Scientist: The target is a bacterial cold shock protein of the CspA family: MVKGSVKNWNADRGYGFIISDEGDDIFVNANDLHISLQKRGLREGDRVKFDIKTDMKGDRAVNVRLDV
The starting antibody Fv, numbered sequentially along each chain, is: VH: QVQLQQSGPELVRPGVSVKISCKGSGYTFTNYQMHWVKQSHAKSLEWIGVFFPVSGQSNYNQKFKGRATMTVDKSSSTAYMELARLTSEDSAIYYCARAPDSPKSPLIFDYWGQGTSVTVSS VL: DIVLTQSPASLAVSLGQRATISCRASESLLFDTTNDLNWFQQKPGQPPKLLISAASNLESGVPARFIGSGSGTDFSLNIHPVEEDDTAMYFCQQVRDTPLTFGGGTKLEIK

Modelled complex:
Amino acid sequence: MVKGSVKNWNADRGYGFIISDEGDDIFVNANDLHISLQKRGLREGDRVKFDIKTDMKGDRAVNVRLDV
Amino acid sequence: QVQLQQSGPELVRPGVSVKISCKGSGYTFTNYQMHWVKQSHAKSLEWIGVFFPVSGQSNYNQKFKGRATMTVDKSSSTAYMELARLTSEDSAIYYCARAPDSPKSPLIFDYWGQGTSVTVSS
Amino acid sequence: DIVLTQSPASLAVSLGQRATISCRASESLLFDTTNDLNWFQQKPGQPPKLLISAASNLESGVPARFIGSGSGTDFSLNIHPVEEDDTAMYFCQQVRDTPLTFGGGTKLEIK
């Protein structure tokens, strides 16, 4: 589990980037938000917590939730 | 008082579709996700998917994707789940269950429908 | 998919004694400080009823004799003292990842 802040979010296209607290720039897709967050979506500056999934396309944030 | 009222039992032949309804009352329908769950004779519970009434988005268990279709009629506060190309393995009780649609709420199924029995026989 | 394995499949417990039901997850359900595990009771002919959320949080209106515990991959539901009304199936559920999954269930009978 990793924490970070939403760098940008494109609501129309359903993707964005998170800057982790370790400084990594991590891709996030709307489909990878935890189902508890899908109604709200993300906003620039949101504090988030998430898992990192690594596949052939690289790292992405999954199971993304607000860090409140 | 919160209630989820499901449609009645279905007895159908293999190869047809069934559409189950789940009417919500006593709460603001669009503030909650609607989940569907299958319970087979082996006592197993299987999550079919979730529908988000506000956005119209859905998330399906891959096992049911392509056969199950979840929809909502917001004006009647009614959710639907249609299951196509039924076989005897689809004979089960099907439940709707709501969950709070808030990022600050835990993901819990706090109210369930009474269940709809589907029997597929030749 | 996260697999939840419940044990035992059934148990019979004398009135007033302790029933212990185990749920083991194939992956950790701990996310930040919260375990994404719920417990349900299902009496014959009824839908499941939520008992416990987040492994240990008692749902409103549920008797305090239901105690959930555990973290990570190992969880338990303890019922003490057991009462006649506790005859039911019990299921654990994980809500960490989709697809959401349930344990295979445990049948509790009161002797």
């Amino acid at each position: 589990m990793v924490k970070g802040s939403v760098k940008n979010w494109n609501a129309d296209r359903g993707y964005g980037f998170i800057i982790s607290d370790e400084g990594d720039d991590i891709f996030v897709n709307a489909n990878d938000l935890h189902i508890s967050l899908q109604k709200r979506g993300l906003r620039e500056g949101d504090r988030v917590k998430f898992d990192i999934k690594t596949d052939m396309k690289g790292d992405r944030a999954v199971n993304v939730r607000l860090d409140v | 008082q919160v209630q989820l009222q499901q449609s009645g039992p279905e007895l159908v032949r293999p190869g047809v579709s069934v559409k189950i309804s789940c009417k919500g009352s006593g709460y603001t329908f669009t503030n909650y996700q609607m989940h569907w769950v299958k319970q087979s004779h082996a006592k197993s519970l299987e999550w079919i998917g979730v529908f988000f009434p506000v956005s119209g988005q859905s998330n399906y268990n891959q096992k049911f994707k392509g056969r199950a279709t979840m929809t909502v009629d917001k004006s009647s506060s009614t959710a639907y789940m249609e299951l196509a190309r039924l076989t005897s393995e689809d004979s089960a009780i099907y439940y709707c269950a709501r969950a709070p649609d808030s990022p600050k709420s835990p993901l819990i199924f706090d109210y369930w429908g009474q269940g709809t029995s589907v029997t597929v026989s030749s | 998919d996260i697999v939840l394995t419940q044990s035992p499949a059934s148990l019979a417990v004398s009135l007033g004694q302790r029933a212990t039901i185990s749920c083991r997850a194939s992956e950790s359900l701990l996310f930040d400080t919260t375990n994404d595990l719920n417990w349900f009771q299902q009496k014959p002919g009824q839908p499941p009823k939520l008992l416990i959320s987040a492994a240990s949080n008692l749902e409103s209106g549920v008797p305090a004799r239901f105690i959930g515990s555990g973290s990570g991959t190992d969880f338990s539901l303890n019922i003490h003292p057991v009462e006649e009304d506790d005859t039911a199936m019990y299921f654990c559920q994980q809500v960490r990842d989709t697809p959401l999954t349930f344990g295979g269930g445990t049948k509790l009978e009161i002797k």

Colleague: Every structure and every effect on binding here comes from computation, with nothing measured in an experiment.

Scientist: What does VL Asp32Met do?

Colleague: This CDR-L1 aspartate lies against target Met1 and Lys49 and forms salt bridges with Lys3 and Lys49, though the target's Asp67 is close. The mutant ranks lower than the parent, our best design so far, and has no reliable pose. Losing the salt bridges probably outweighs any relief from repulsion.

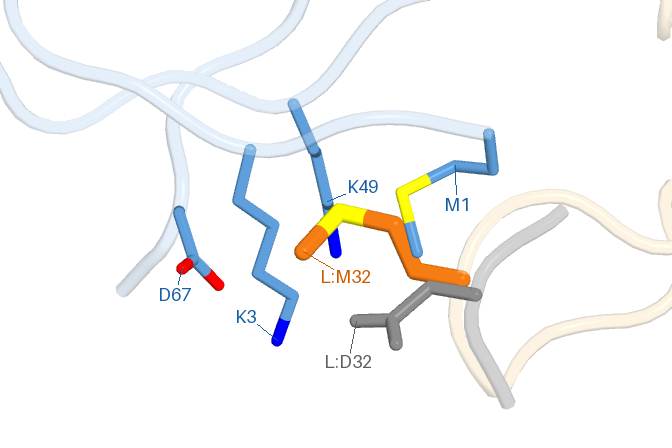
VL Asp32Met is laid onto the parent's pose, with the old side chain gray, the new one orange, and target Met1, Lys3, Lys49 and Asp67 blue. Dashes in these pictures mark polar contacts in a single prediction; only those that persist from model to model count as bonds in the text.

Scientist: What about VL Asn35Asp together with VL Arg96Leu?

Colleague: VL Asn35 has no consistent target contact, while VL Arg96, in CDR-L3, forms a salt bridge with target Asp51. The pair is predicted to destabilize the complex. Its placement is uncertain, and this mutant alone cannot separate the two effects.

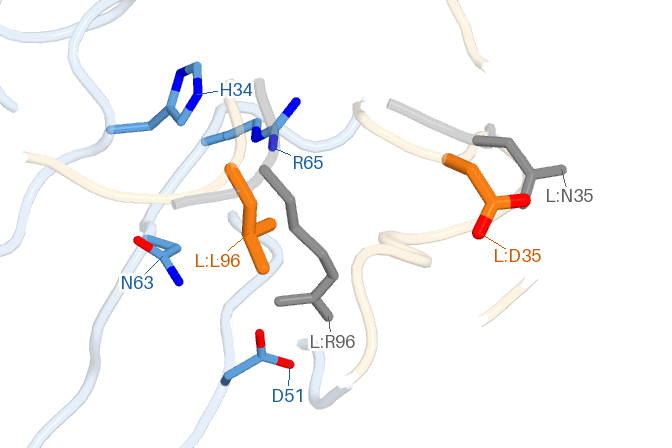
VL Arg96Leu and Asn35Asp appear with target His34, Asp51, Asn63 and Arg65.

Scientist: And VL Arg96Leu alone, replacing that partner of target Asp51?

Colleague: It also comes out behind in the prediction, again without a dependable pose. So the leucine is enough to do harm, presumably because it offers the target's carboxylate no polar partner.

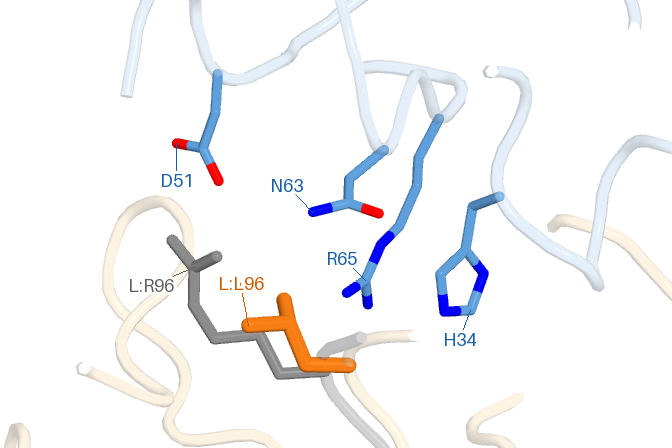
VL Arg96Leu is shown with target His34, Asp51, Asn63 and Arg65.

Scientist: How does VH Asp101Glu fare?

Colleague: The aspartate, in CDR-H3, rests against target Lys39. The mutant is a poorer predicted binder, and its contacts cannot be assigned. Glutamate keeps the charge but adds a methylene, so reach may matter beside this lysine.

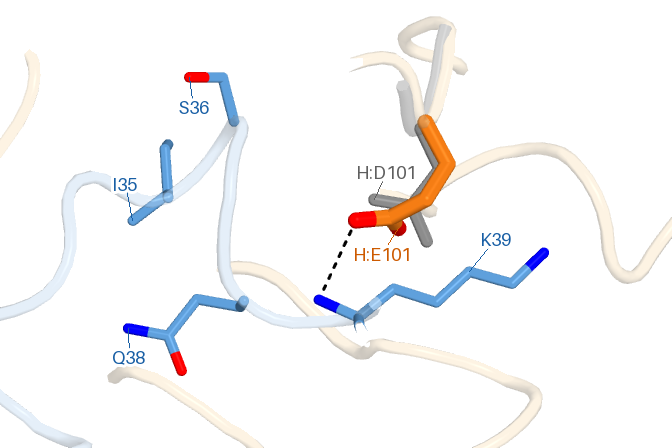
VH Asp101Glu is drawn with target Ile35, Ser36, Gln38 and Lys39.

Scientist: Suppose VH Asn31Gly is combined with VL Asp97Glu?

Colleague: VH Asn31, in CDR-H1, only grazes target Lys39. VL Asp97, in CDR-L3, hydrogen-bonds to target Asn63 and sits near the like charge of Asp51. The combination is expected to reduce affinity, and no clear pose emerges. Glycine might loosen its loop, or glutamate might misplace the hydrogen bond, but neither effect is isolated.

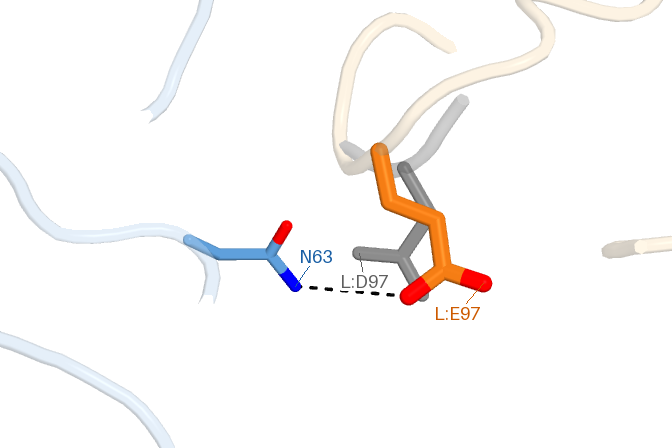
VL Asp97Glu appears beside target Asn63.

Scientist: What happens with VH Pro103Val plus VL Thr98Tyr?

Colleague: The CDR-H3 proline sits against target Arg40 and Leu66, and the CDR-L3 threonine against target Ile35. This mutant ranks lower, with no trustworthy geometry to inspect. Valine removes the proline's backbone constraint and tyrosine needs much more room, so either could be responsible.

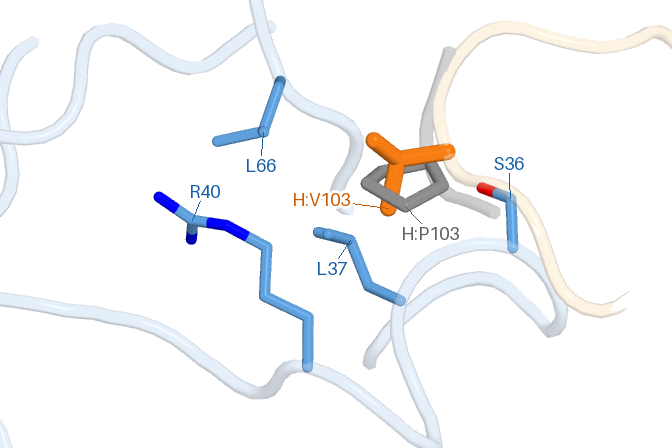
VH Pro103Val is shown with target Ser36, Leu37, Arg40 and Leu66.

Scientist: What does VH Ser55Asn do?

Colleague: This CDR-H2 serine makes no lasting contact with the target. The mutant comes out ahead in the prediction and becomes the parent. The asparagine just brushes target Lys39, and VH Gln57 gains a hydrogen bond to target Gln38. The benefit may therefore come through the way the loop settles.

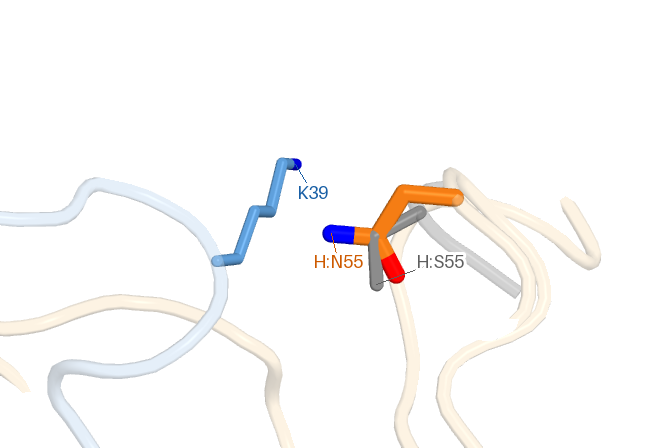
VH Ser55Asn is drawn with target Lys39.

Scientist: How does VL Asp32Met behave in this parent, where the aspartate still pairs with target Lys3 and Lys49?

Colleague: It is a much poorer predicted binder and cannot be placed with confidence. The CDR-H2 change apparently does not compensate for removing the charge that faces those lysines.

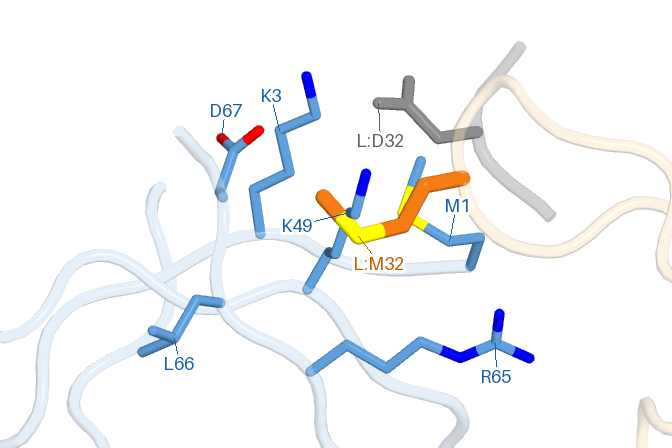
VL Asp32Met is overlaid on the parent's pose with target Met1, Lys3, Lys49, Arg65, Leu66 and Asp67.

Scientist: And VH Asp101Tyr, at the position resting against target Lys39?

Colleague: That is predicted to destabilize the complex greatly, leaving the arrangement unresolved. A bulky neutral ring is probably a poor substitute for a compact acid next to this lysine.

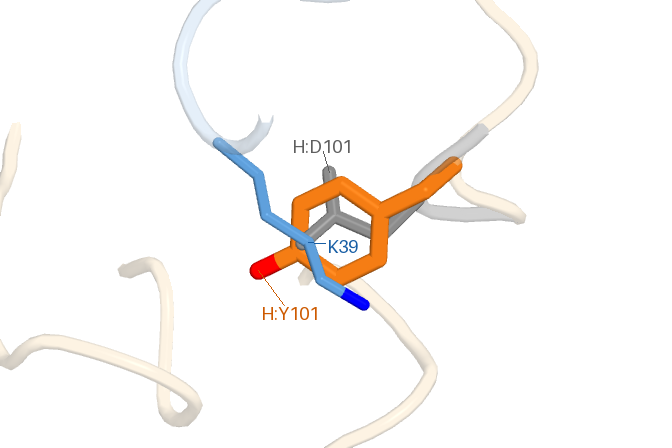
VH Asp101Tyr is superimposed on the parent's pose beside target Lys39.

Scientist: What if that same neighbor of target Lys39 is changed by VH Asp101Asn?

Colleague: The mutant ranks far lower and has no settled pose either. Asparagine is about the same size as aspartate but uncharged. Taken with glutamate and tyrosine, it suggests that this position needs both the negative charge and the short side chain.

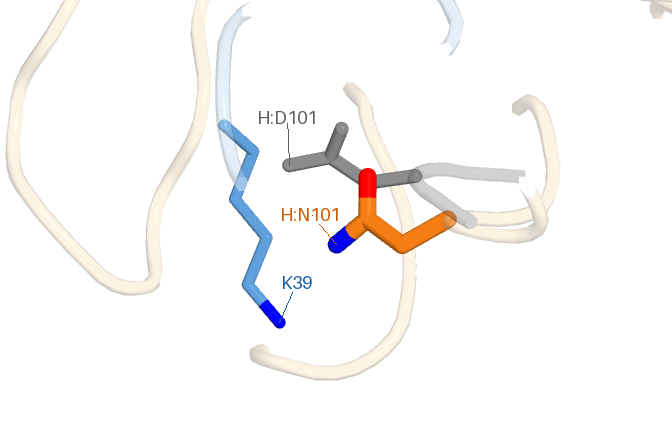
VH Asp101Asn appears with target Lys39.

Scientist: What about VL Val95Ile?

Colleague: This CDR-L3 valine makes a backbone hydrogen bond to target His34. The mutation is expected to enhance affinity and is carried forward. That bond remains, while VH Trp47 now meets target Ile35, VH Phe52 meets target Lys39, and VH Ser58 makes a backbone hydrogen bond to target Gln38. Hydrogen bonds from VH Gln33 to target Ile35 and from VH Gln57 to target Gln38 disappear. The extra methyl group may act indirectly, adjusting how the binder's loops fit together.

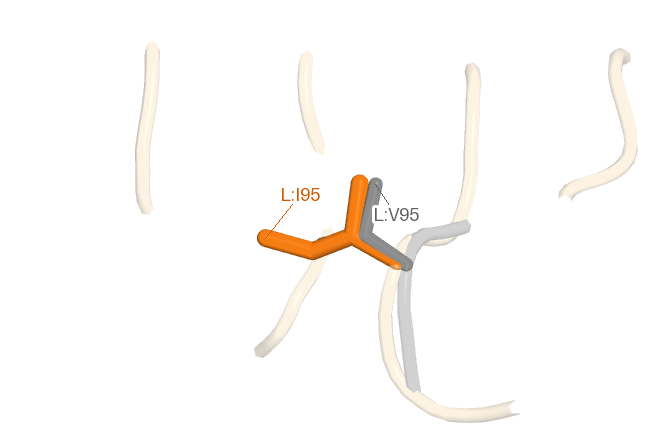
VL Val95Ile is shown with no target residue close enough to draw.

Scientist: How does VL Asp32Tyr compare, replacing the acid beside target Met1, Lys3 and Lys49?

Colleague: It falls far behind in the prediction, and its contacts are uncertain. Like methionine, tyrosine offers packing surface but no negative charge, which again points to the salt bridges as the likely loss.

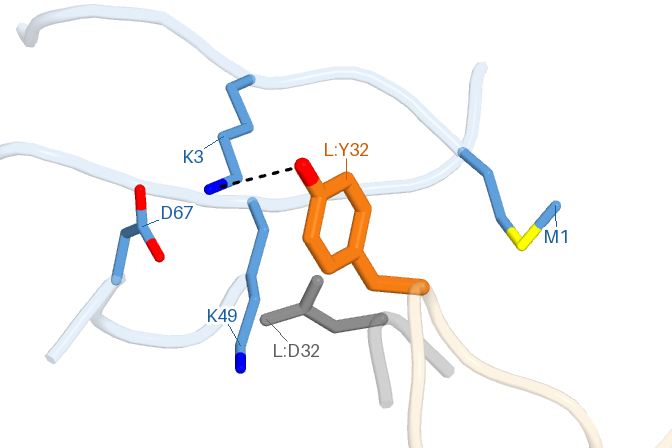
VL Asp32Tyr is drawn with target Met1, Lys3, Lys49 and Asp67.

Scientist: What happens with VH Val54Ala?

Colleague: In the parent, this CDR-H2 valine presses against target Lys39. The mutant is a much better predicted binder and takes over as parent. Alanine hardly reaches the lysine, which gains a backbone hydrogen bond with VH Asp101. VH Gln33 recovers its bond to the backbone of target Ile35, and VH Asn59 bonds to target Gln38. Some packing is lost, that of VH Trp47 and Val50 with target Ile35 and of VH Leu107 with target His34. The smaller side chain plausibly gives the target's helix room to make better polar contacts.

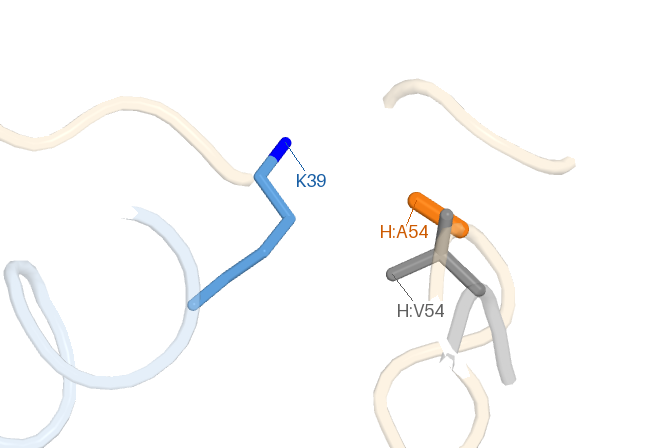
VH Val54Ala appears beside target Lys39.

Scientist: And VH Pro103Tyr with VL Phe31His?

Colleague: The proline now contacts target Leu37, Arg40 and Leu66. The CDR-L1 phenylalanine lies across target Met1, Lys49, Phe50, Asp51 and Arg65. Together the mutations are expected to reduce affinity sharply, and no convincing pose is found. Tyrosine could distort CDR-H3, and the smaller, more polar histidine could cover its patch less well, but their shares are unknown.

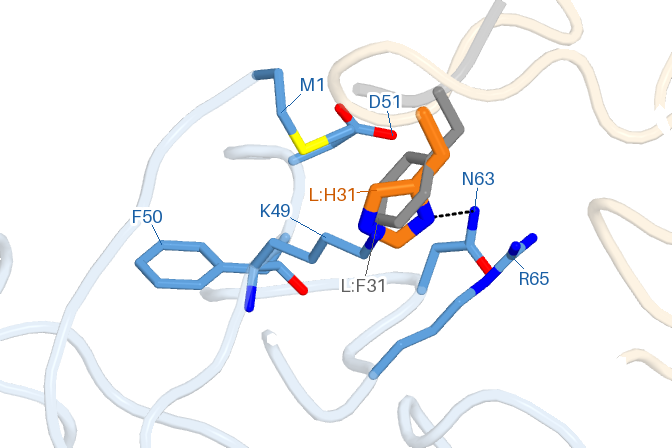
VL Phe31His is shown with target Met1, Lys49, Phe50, Asp51, Asn63 and Arg65.

Scientist: What does VH Val50Ser do?

Colleague: This CDR-H2 valine has only a glancing contact with target Ile35. The mutant ranks far lower. Serine keeps that faint contact, but the backbone hydrogen bonds of VH Ser58 to target Gln38 and VH Asp101 to target Lys39 are lost, as is VH Pro103's packing with target Arg40. VH Leu107 regains target His34, and VL Asp97 bonds to target Asn63 while approaching the like-charged Asp51. The valine may be a hydrophobic support for the surrounding loops.

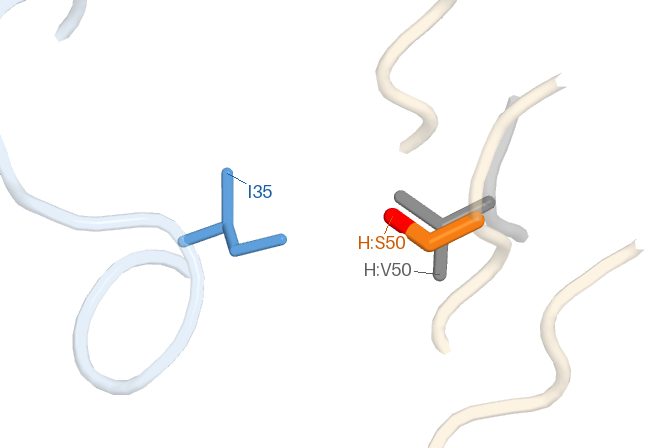
VH Val50Ser is drawn with target Ile35.

Scientist: How about VL Ile95Gly, at the residue whose backbone bonds to target His34?

Colleague: It is predicted to destabilize the complex strongly. Yet the bond survives, VH Leu107 gains contact with target His34, VL Asp97 bonds to target Asn63, and VL Arg96 is no longer close to target Arg65. These contacts do not explain the result. Glycine may leave a cavity in the binder or make CDR-L3 too flexible.

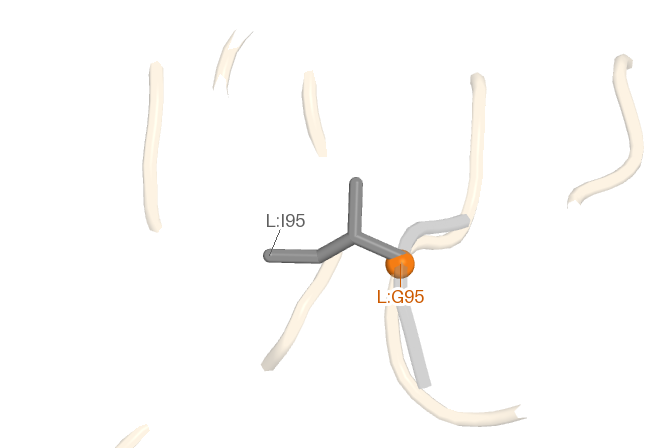
VL Ile95Gly appears without target residues, as none is near enough to draw.

Scientist: And VH Ser102Asp together with VL Arg96Tyr?

Colleague: The CDR-H3 serine skims target Ser36. The arginine pairs with target Asp51 but also lies near the target's positive Arg65. This mutant ranks higher, and both mutations are kept. The new aspartate still only skims Ser36, while the tyrosine hydrogen-bonds to Asp51 and makes a backbone hydrogen bond to Arg65. Unlike leucine, tyrosine may relieve repulsion while keeping a polar link, although neither mutation can be credited alone.

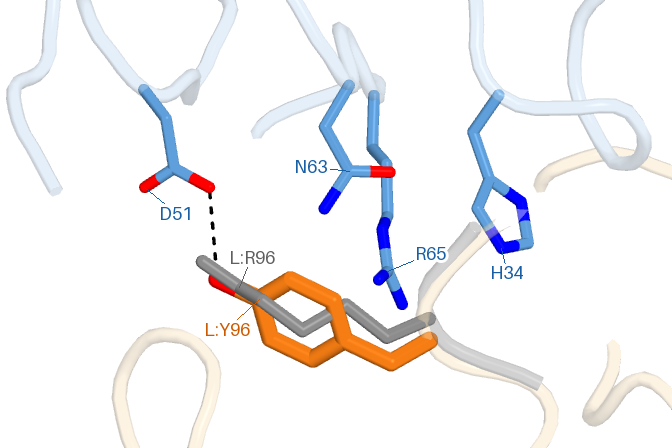
VL Arg96Tyr is shown with target His34, Asp51, Asn63 and Arg65.

Scientist: Which design is best overall?

Colleague: The one carrying VH Val54Ala, Ser55Asn and Ser102Asp with VL Val95Ile and Arg96Tyr. It ranks far higher than the start, and its interface is modelled with confidence: VH: QVQLQQSGPELVRPGVSVKISCKGSGYTFTNYQMHWVKQSHAKSLEWIGVFFPANGQSNYNQKFKGRATMTVDKSSSTAYMELARLTSEDSAIYYCARAPDDPKSPLIFDYWGQGTSVTVSS VL: DIVLTQSPASLAVSLGQRATISCRASESLLFDTTNDLNWFQQKPGQPPKLLISAASNLESGVPARFIGSGSGTDFSLNIHPVEEDDTAMYFCQQIYDTPLTFGGGTKLEIK

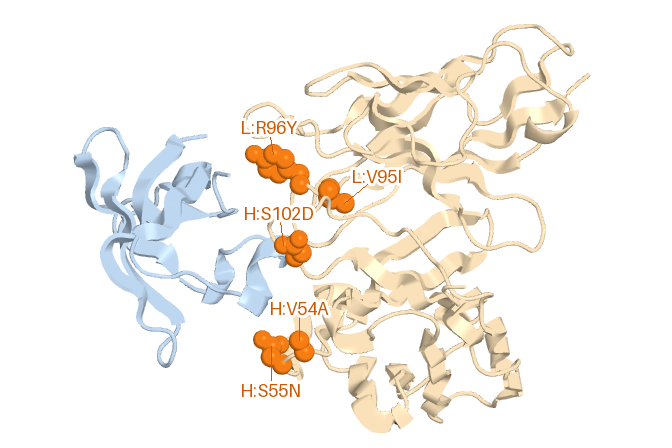
The whole final complex has the target pale blue and the binder pale orange, with side chains that differ from the start as orange spheres.

Scientist: So what does this target want from a binder?

Colleague: The predictions favor short acids facing its basic residues: VL Asp32 at target Lys3 and Lys49, and VH Asp101 at target Lys39. VL Asp36 likewise pairs with target Arg65, though no mutant tests it. Packing comes from VL Phe31 around target Phe50, VH Pro103 at target Leu37, Arg40 and Leu66, and VH Leu107, VL Thr98 and VL Leu100 around target Ile35. VH Gln33, Ser58 and Asn59 add hydrogen bonds along the target's helix.

Around those contacts, the predictions favor a small alanine at VH 54, asparagine at VH 55, and branched hydrophobic residues at VH 50 and VL 95. VL 96 seems to need a polar partner for target Asp51, with tyrosine favored in the company of VH Asp102. They argue against neutralizing VL Asp32, lengthening or neutralizing VH Asp101, placing leucine at VL 96, or stripping hydrophobic bulk from VH 50 and VL 95, however little those two side chains touch the target.